# Reading a minibinder interface, substitution by substitution

The target was Scm-like with four MBT domains protein 2 from Percomorphaceae, possibly a single domain of it: MSLFVLLSGGEEEEEEEEEEEEEEEEEDNIYLRKAIKEKHSDWTEFLVQDLTGARTAPANLLEGPLRGKNTVDLILEDSVLELRDLWDPSLYWPVRVLQNVGGRLRLRYAGLTDDHRARDTWLFYLDVRLRPLGWALENRLALEPPTVLRALNSAPYWQEALEEARLHGQKSPLPLEVFKDHEDLPHHSFRLGMKLEMVSPWEQMQICPVTVSQVYNEIYFLVTLDDLSADAAPRSVACHAHSPGILPVQWSMKNGVGLQRPRGLAGHDFDWADYLKQGGSEAAPDACFPDTEEVLLSFDSAWFQSSAANSQH

The starting binder had 66 residues: MTFLDRVLNFVEKEFADDPLLQILVADFRSKAGVVKARGGIYTQKEFDDLMAIMMRISSEVIEREQ

The predicted pose of the binder on its target:
Amino acid sequence: MSLFVLLSGGEEEEEEEEEEEEEEEEEDNIYLRKAIKEKHSDWTEFLVQDLTGARTAPANLLEGPLRGKNTVDLILEDSVLELRDLWDPSLYWPVRVLQNVGGRLRLRYAGLTDDHRARDTWLFYLDVRLRPLGWALENRLALEPPTVLRALNSAPYWQEALEEARLHGQKSPLPLEVFKDHEDLPHHSFRLGMKLEMVSPWEQMQICPVTVSQVYNEIYFLVTLDDLSADAAPRSVACHAHSPGILPVQWSMKNGVGLQRPRGLAGHDFDWADYLKQGGSEAAPDACFPDTEEVLLSFDSAWFQSSAANSQH
Amino acid sequence: MTFLDRVLNFVEKEFADDPLLQILVADFRSKAGVVKARGGIYTQKEFDDLMAIMMRISSEVIEREQ
């Protein structure tokens, strides 16, 4: 950039004004980054200010028999929940609440002890993987510890841990009001082989083509990253109709966002019409996708915590 | 402009190439807009949902800056 012209009078003022604006923006950015770190677990005062314009206001409270209580305060330490597996949506395992900070729960899988505290998981209480004790049995789903934990002990050990957790949780059941705002997952209409776009849980800042590779039931399906490479190891994630980041084909183009082309695809430009035709496949129709607002509301930890270790299925 | 608006503007600008963060910011603004249109009266569910979105936004920002 030539600044010679910018240094002759009014253009010098314009250049100095831009430099001052960049410095002010950089100072703001540093402050806002710090604030994000400091407020990570509790934005209450700022949210109230934003919604109402007030510096302080009473929180909206529960109705009915629990009038005057906040939902998150109902979740006591030592409560027991069931947690869906990250990759196999038919598997659940009990977890105990060790800590509750404004609805962020520190959870420990039944059967683990303080020696395994590095495996504790933080989830928001509305996470769709969290269900009341008894959920798996009521829904005819399996109770098995996550695959990575099974190797730590024998099957009898885990069976005893399960029974202990059930008995403990039955003594102090969580009120049903805790779950009143959990999303009821709708039936999906995805079919095997349909293609869609997805916010990648594997590559930051990417949208990628994926294919429905398995339909587990009316609630859950599996998508696999499109990869045409000869040696591709499948990368898959379990989804439901409200999974965050599932998008119809052409979404990235319509919104001016880049699309990660499949590995091993010949040619220069990616085109959905050509890609679908060449593969003899169909796009998931718009009817498969719910309102955008509901898609963005789903709190599914598979999208927050995905890693290579969690892609076993 | 509230402090939360400044934070959301920052995220939107600094992570313009991040589709997840853009979707989350848009979702927050849409849902907060419903509450604001109703005069700032919110249910516990509406408050909890907005808090969760904000916590997820901040968590995603922190993760990206590690």
């Amino acid at each position: 950039m030539s600044l010679f012209v910018l240094l002759s009078g009014g253009e010098e003022e314009e250049e100095e004004e831009e430099e001052e604006e960049e410095e002010e923006e950089e100072e703001d950015n540093i402050y806002l980054r710090k604030a994000i770190k400091e407020k990570h677990s509790d934005w209450t005062e700022f949210l109230v200010q934003d919604l109402t314009g007030a510096r302080t206001a009473p929180a909206n409270l529960l109705e009915g028999p629990l009038r005057g209580k906040n939902t998150v305060d109902l979740i006591l330490e030592d409560s027991v929940l069931e947690l869906r597996d990250l990759w196999d949506p038919s598997l659940y395992w009990p977890v105990r609440v060790l800590q509750n900070v404004g609805g962020r729960l520190r959870l420990r899988y039944a059967g683990l002890t303080d020696d395994h505290r590095a495996r504790d998981t933080w989830l928001f209480y509305l996470d769709v993987r969290l269900r009341p004790l008894g959920w798996a049995l009521e829904n005819r789903l399996a109770l098995e510890p996550p695959t990575v934990l099974r190797a730590l002990n024998s099957a009898p050990y885990w069976q005893e841990a399960l029974e202990e957790a059930r008995l403990h949780g039955q003594k102090s059941p969580l009120p049903l009001e805790v779950f009143k705002d959990h999303e009821d997952l709708p039936h999906h209409s995805f079919r095997l082989g349909m293609k869609l776009e997805m916010v990648s849980p594997w590559e930051q800042m990417q949208i990628c083509p994926v294919t429905v590779s398995q339909v587990y039931n009316e609630i859950y399906f599996l998508v696999t990253l499109d990869d045409l490479s000869a040696d591709a190891a499948p990368r898959s994630v379990a989804c439901h109709a409200h999974s965050p980041g599932i998008l119809p084909v052409q979404w990235s183009m319509k919104n001016g966002v880049g699309l990660q082309r499949p590995r091993g695809l010949a040619g220069h430009d990616f085109d959905w019409a050509d890609y679908l035709k060449q593969g003899g496949s169909e796009a998931a129709p718009d009817a498969c996708f719910p309102d955008t607002e509901e898609v963005l509301l789903s709190f599914d930890s598979a999208w927050f915590q995905s890693s290579a270790a969690n892609s076993q299925h | 402009m509230t402090f939360l608006d400044r934070v959301l503007n920052f995220v939107e600008k600094e992570f313009a190439d991040d589709p997840l963060l853009q979707i989350l910011v848009a979702d927050f603004r849409s849902k907060a807009g419903v509450v604001k249109a109703r005069g700032g009266i919110y249910t516990q569910k509406e408050f909890d949902d907005l808090m969760a979105i904000m916590m997820r936004i901040s968590s995603e920002v922190i993760e990206r800056e590690q």

The site was a largely helical stretch of the target, from Glu25 to Leu51. It offered hydrophobic side chains, including Leu32, Ile36, Trp43, Phe46 and Leu47, alongside charged ones such as Arg33 and Asp50. All three binder helices touched it.

All structures and binding outcomes here were predicted by computer, and none was measured. Each mutant was compared with the parent sequence, meaning the best design up to that point.

## 1. Position 28

The first mutant had tyrosine in place of Phe28, a residue of the binder's second helix that rested against target Leu47. With tyrosine there, the binder outperformed the parent sequence in predicted binding, and the substitution was kept.

The ring still met Leu47, while the added hydroxyl formed a hydrogen bond with target Asp50. Gaining a polar contact without sacrificing packing probably helped, although the binder also shifted and made contacts elsewhere.

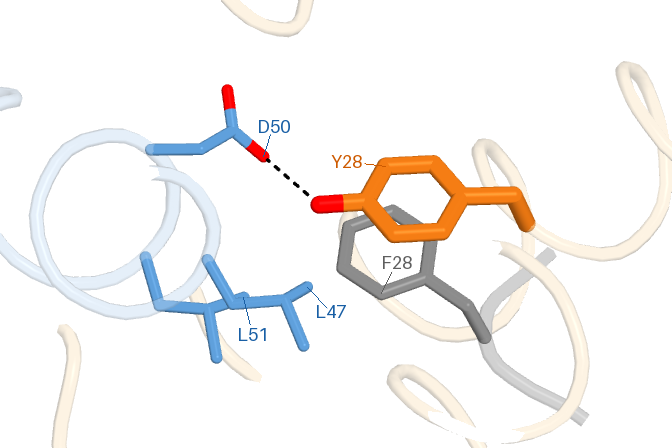
Tyrosine (new, orange) in place of Phe28 (old, gray), with target Leu47, Asp50 and Leu51 (blue). In every panel, a dashed line is a polar contact in that particular model; only those that persist from model to model count as bonds in the text.

## 2. Positions 45 and 54

The binder's third helix received aspartate in place of Lys45, which had formed a salt bridge with target Glu294, and isoleucine in place of Met54, which had touched target Trp43. Benchmarked against the parent sequence, this mutant ranked about equally for predicted binding and was not kept.

Asp45 lost the salt bridge and only grazed target Gln204, whereas Ile54 reached both Trp43 and Leu47 of the target. A loss and a gain may have cancelled, or neither may have mattered much.

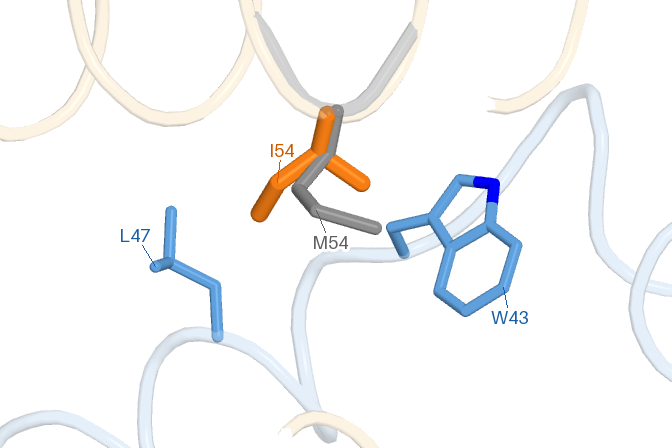
Isoleucine in place of Met54 beside target Trp43 and Leu47, with the old binder overlaid on the new pose.

## 3. Positions 41 and 49

This mutant had asparagine in place of Ile41, a loop residue that brushed target Asn60, and isoleucine in place of Asp49, which lay against target Leu297. The prediction was that, should both be made, recognition would continue essentially unaltered. The parent sequence stayed.

Asn41 found no lasting partner and Ile49 still met Leu297, suggesting that neither original side chain was essential in this arrangement.

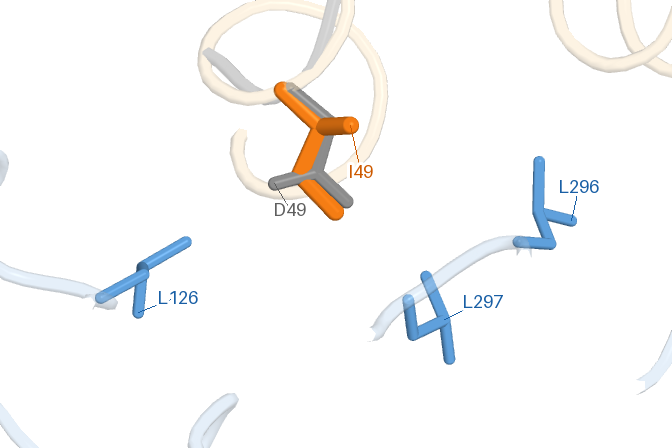
Isoleucine in place of Asp49 near target Leu126, Leu296 and Leu297, with the old binder overlaid on the new pose.

## 4. Position 51

Next came asparagine in place of Met51, whose side chain extended from the third helix across target Trp43, Thr44 and Leu47. On a quick reading, the substitution seemed to hurt predicted binding, and it was dropped.

Of those partners, Asn51 retained only Leu47, and the binder moved. A short polar amide probably could not cover this largely hydrophobic patch as the long, flexible methionine had.

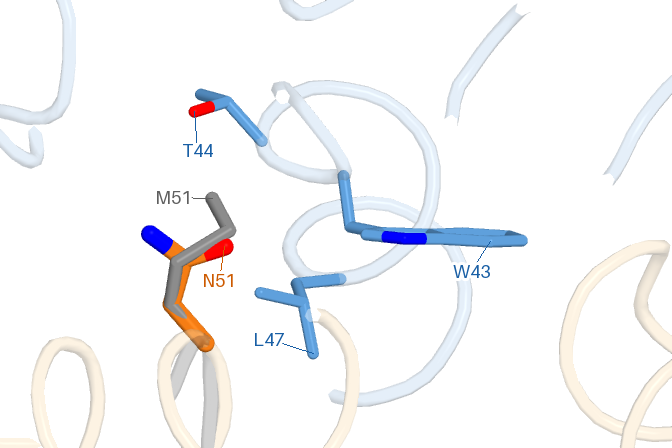
Asparagine in place of Met51 beside target Trp43, Thr44 and Leu47, with the old binder overlaid on the new pose.

## 5. Position 54

Valine was tried in place of Met54, the neighbor of target Trp43. No appreciable effect on affinity was expected, so the parent sequence stood.

Val54 still touched Trp43 as the binder resettled. A smaller hydrophobic side chain was apparently enough beside the indole ring.

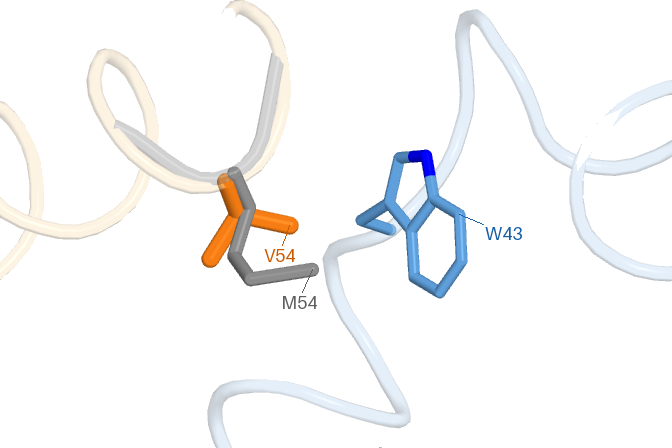
Valine in place of Met54 beside target Trp43, with the old binder overlaid on the new pose.

## 6. Position 61

This mutant carried phenylalanine in place of Val61, which touched target Ile36 from late in the third helix. With phenylalanine there, the binder roughly matched the parent sequence in modelled binding, and valine was retained.

The ring reached target Arg33 as well as Ile36, but the added contact seemed to bring no net advantage.

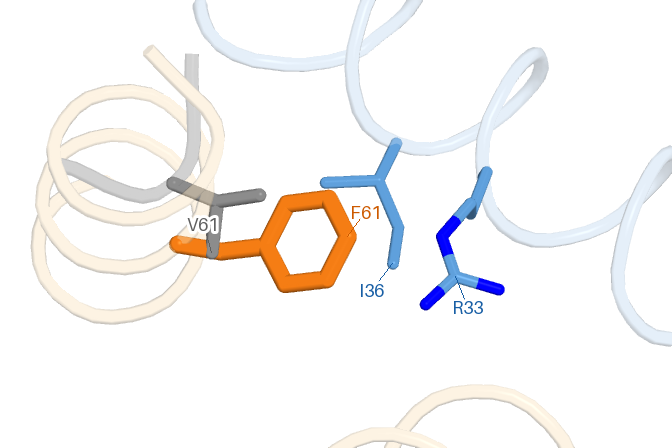
Phenylalanine in place of Val61, with target Arg33 and Ile36.

## 7. Positions 44 and 62

Histidine in place of Gln44 accompanied lysine in place of Ile62. Near opposite ends of the third helix, the glutamine had touched target Phe124 and Asp127, and the isoleucine target Lys37 and His40. Set against the parent sequence, the mutant ranked lower for computed binding and was discarded.

His44 met target Thr121 instead. Lys62 hydrogen-bonded to the backbone of target Lys37 but lost His40. Lost packing or the proximity of two lysines may have been costly, though neither substitution was tested alone.

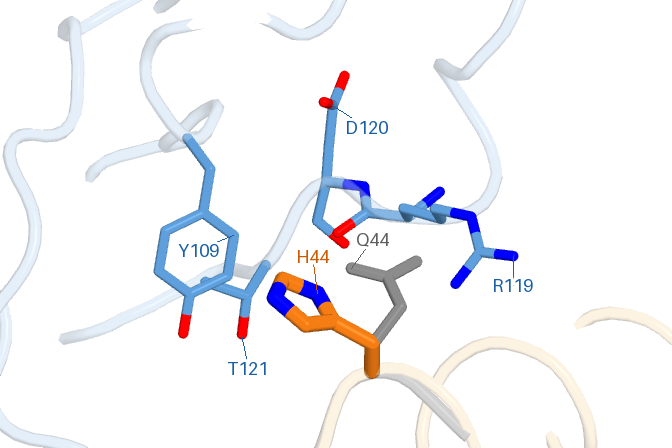
Histidine in place of Gln44 near target Tyr109, Arg119, Asp120 and Thr121, with the old binder overlaid on the new pose.

## 8. Position 54

Arginine was put in place of Met54, which lay against target Trp43. Should this substitution be made, the prediction ran, recognition would deteriorate sharply. It was not carried forward.

The complex could not be modelled reliably, so the new contacts were unknown. Since valine and isoleucine had been tolerated, the likely problem was burying a long, charged side chain against a hydrophobic surface.

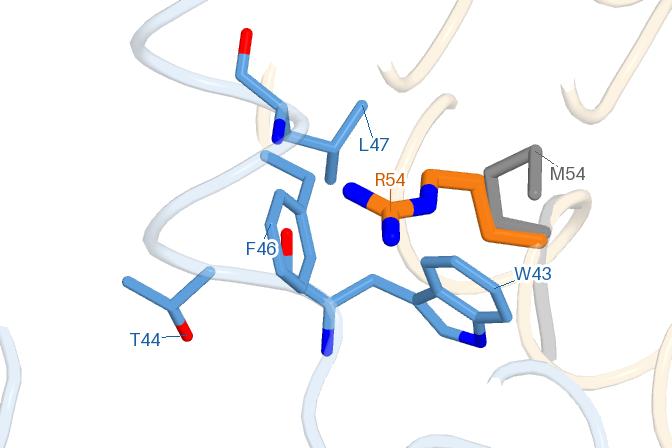
Arginine in place of Met54, overlaid on the earlier pose, with target Trp43, Thr44, Phe46 and Leu47.

## 9. Positions 3 and 7

The binder's first helix received proline in place of Phe3 and leucine in place of Val7. The phenylalanine had nestled among target Tyr31, Leu32, Ala35 and Phe46, and the valine against target Ile36 and Trp43. In brief, the pair appeared to harm predicted binding and was set aside.

Leu7 kept the same partners, but Pro3 touched only target Phe46 and Gln49. Loss of the aromatic packing was a plausible cause, although proline's effect on the helix or crowding by leucine could also have contributed.

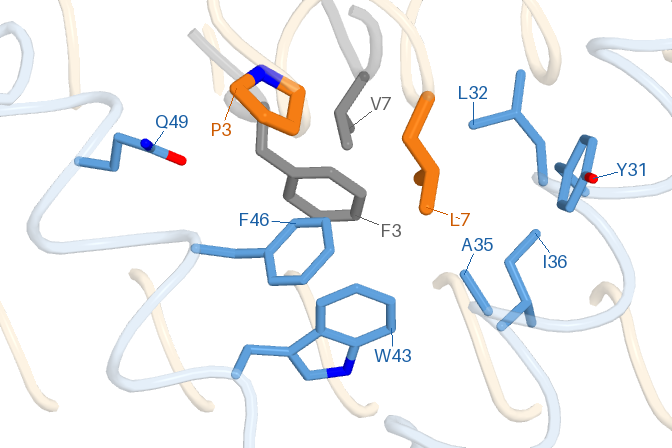
Proline in place of Phe3 and leucine in place of Val7, with target Tyr31, Leu32, Ala35, Ile36, Trp43, Phe46 and Gln49.

## 10. Positions 14 and 47

This mutant had lysine in place of Glu14, the first helix's salt-bridge partner for target Arg33. It also had valine in place of Phe47, which contacted target Thr44, Leu47, Val48 and Arg104 from the third helix. The expected effect on affinity was strongly detrimental, and neither was kept.

No dependable bound structure emerged. Reversing the charge could have turned attraction into repulsion, and removing the ring could have left a gap, but their contributions could not be separated.

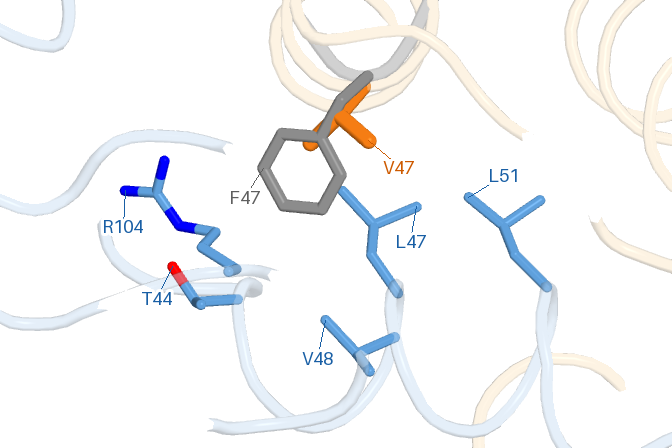
Valine in place of binder Phe47, overlaid on the earlier pose, with target Thr44, Leu47, Val48, Leu51 and Arg104.

## 11. Positions 38 and 54

Glycine in place of Arg38, a second-helix residue without a stable target partner, was combined with isoleucine in place of Met54, beside target Trp43. With both present, the binder far outperformed the parent sequence in predicted binding and became the new parent.

Ile54 touched target Trp43 and Leu47, while Gly38 skimmed target Val199, Pro244 and Gly245. The binder shifted, bringing its Lys31 against target Met205 and its Val34 against target Val199. Removing the bulky arginine may have let the second helix settle closer. Isoleucine had brought no net gain in mutant 2, which hinted at a role for glycine, but neither substitution was tried alone.

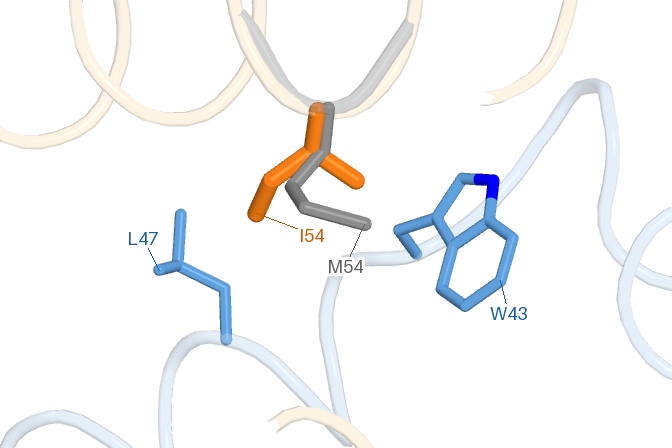
Isoleucine in place of Met54 beside target Trp43 and Leu47, with the old binder overlaid on the new pose.

## 12. Position 34

Glutamate went in place of Val34, which now sat against target Val199, Met205, Gln206 and Ile207. Compared with the parent sequence, the mutant ranked far lower for predicted binding and was rejected.

Glu34 made no persistent contact, and the displaced binder lost packing against target Met205, Trp251 and Leu123. This mostly nonpolar patch probably could not repay the cost of stripping water from a carboxylate.

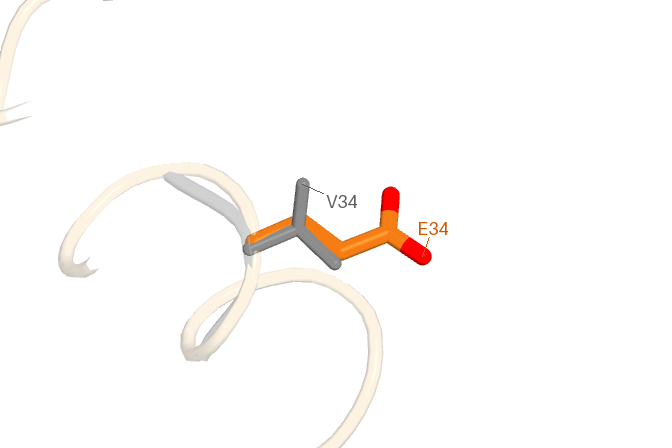
Glutamate in place of Val34, with the old binder overlaid on the new pose and no target residue near enough to draw.

## 13. Position 44

Alanine was put in place of Gln44, which by now hydrogen-bonded to target Arg106 and Trp122 and lay against target Arg117, Ala118 and Asp120. Recognition was predicted to deteriorate should this substitution be made, so glutamine stayed.

Ala44 kept only its contact with target Asp120, including a hydrogen bond between backbones. The salt bridge from binder Asp48 to target Arg117 also disappeared. The glutamine's reach and amide group probably supported this polar network.

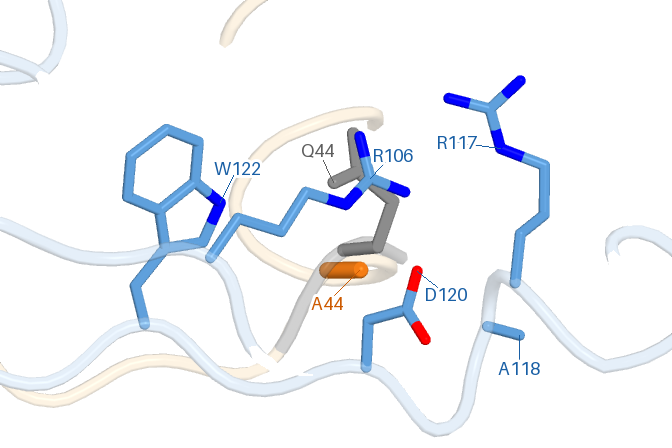
Alanine in place of Gln44, with target Arg106, Arg117, Ala118, Asp120 and Trp122.

## 14. Position 5

The first helix received serine in place of Asp5, which made only glancing contact with target Asp50. In short, the substitution seemed to help predicted binding, and it was kept.

Ser5 touched Asp50 just as lightly, so the contacts did not explain the gain. Removing a negative charge near another may have eased some residual repulsion.

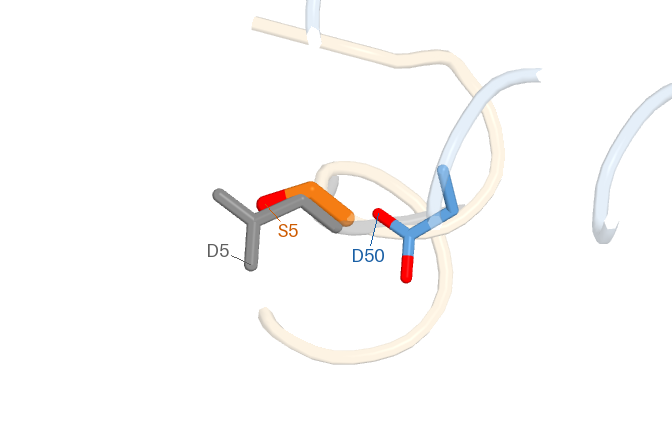
Serine in place of Asp5, with target Asp50.

## What the target wanted from a binder

The best design overall was mutant 14, with far better predicted binding than the start. It carried serine in place of Asp5, tyrosine in place of Phe28, glycine in place of Arg38 and isoleucine in place of Met54.

Its sequence was: MTFLSRVLNFVEKEFADDPLLQILVADYRSKAGVVKAGGGIYTQKEFDDLMAIIMRISSEVIEREQ

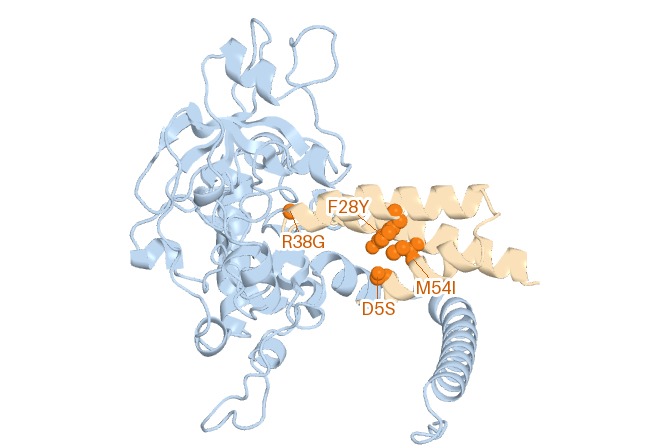
The final complex, with the target in pale blue, the binder in pale orange and the substituted side chains as orange spheres.

The predictions favored hydrophobic coverage of the target's helical surface, especially around Trp43 and Leu47. Binder Met51 mattered there, as probably did Phe3 and Phe47, which were changed only in double mutants. Position 54 accepted methionine, valine or isoleucine. A second nonpolar patch around target Met205 suited binder Val34, and came into play with the pairing of Gly38 and Ile54.

Around these patches, the predictions favored matched polar groups on the binder: Tyr28 bonding to target Asp50, an uncharged serine at position 5, Gln44 reaching target Trp122, and probably Glu14 opposite target Arg33. Extra bulk at position 61 offered no evident benefit. They disfavored charge at the hydrophobic positions, as with glutamate at 34 or arginine at 54, along with a short polar residue at 51 and removal of the amide at 44.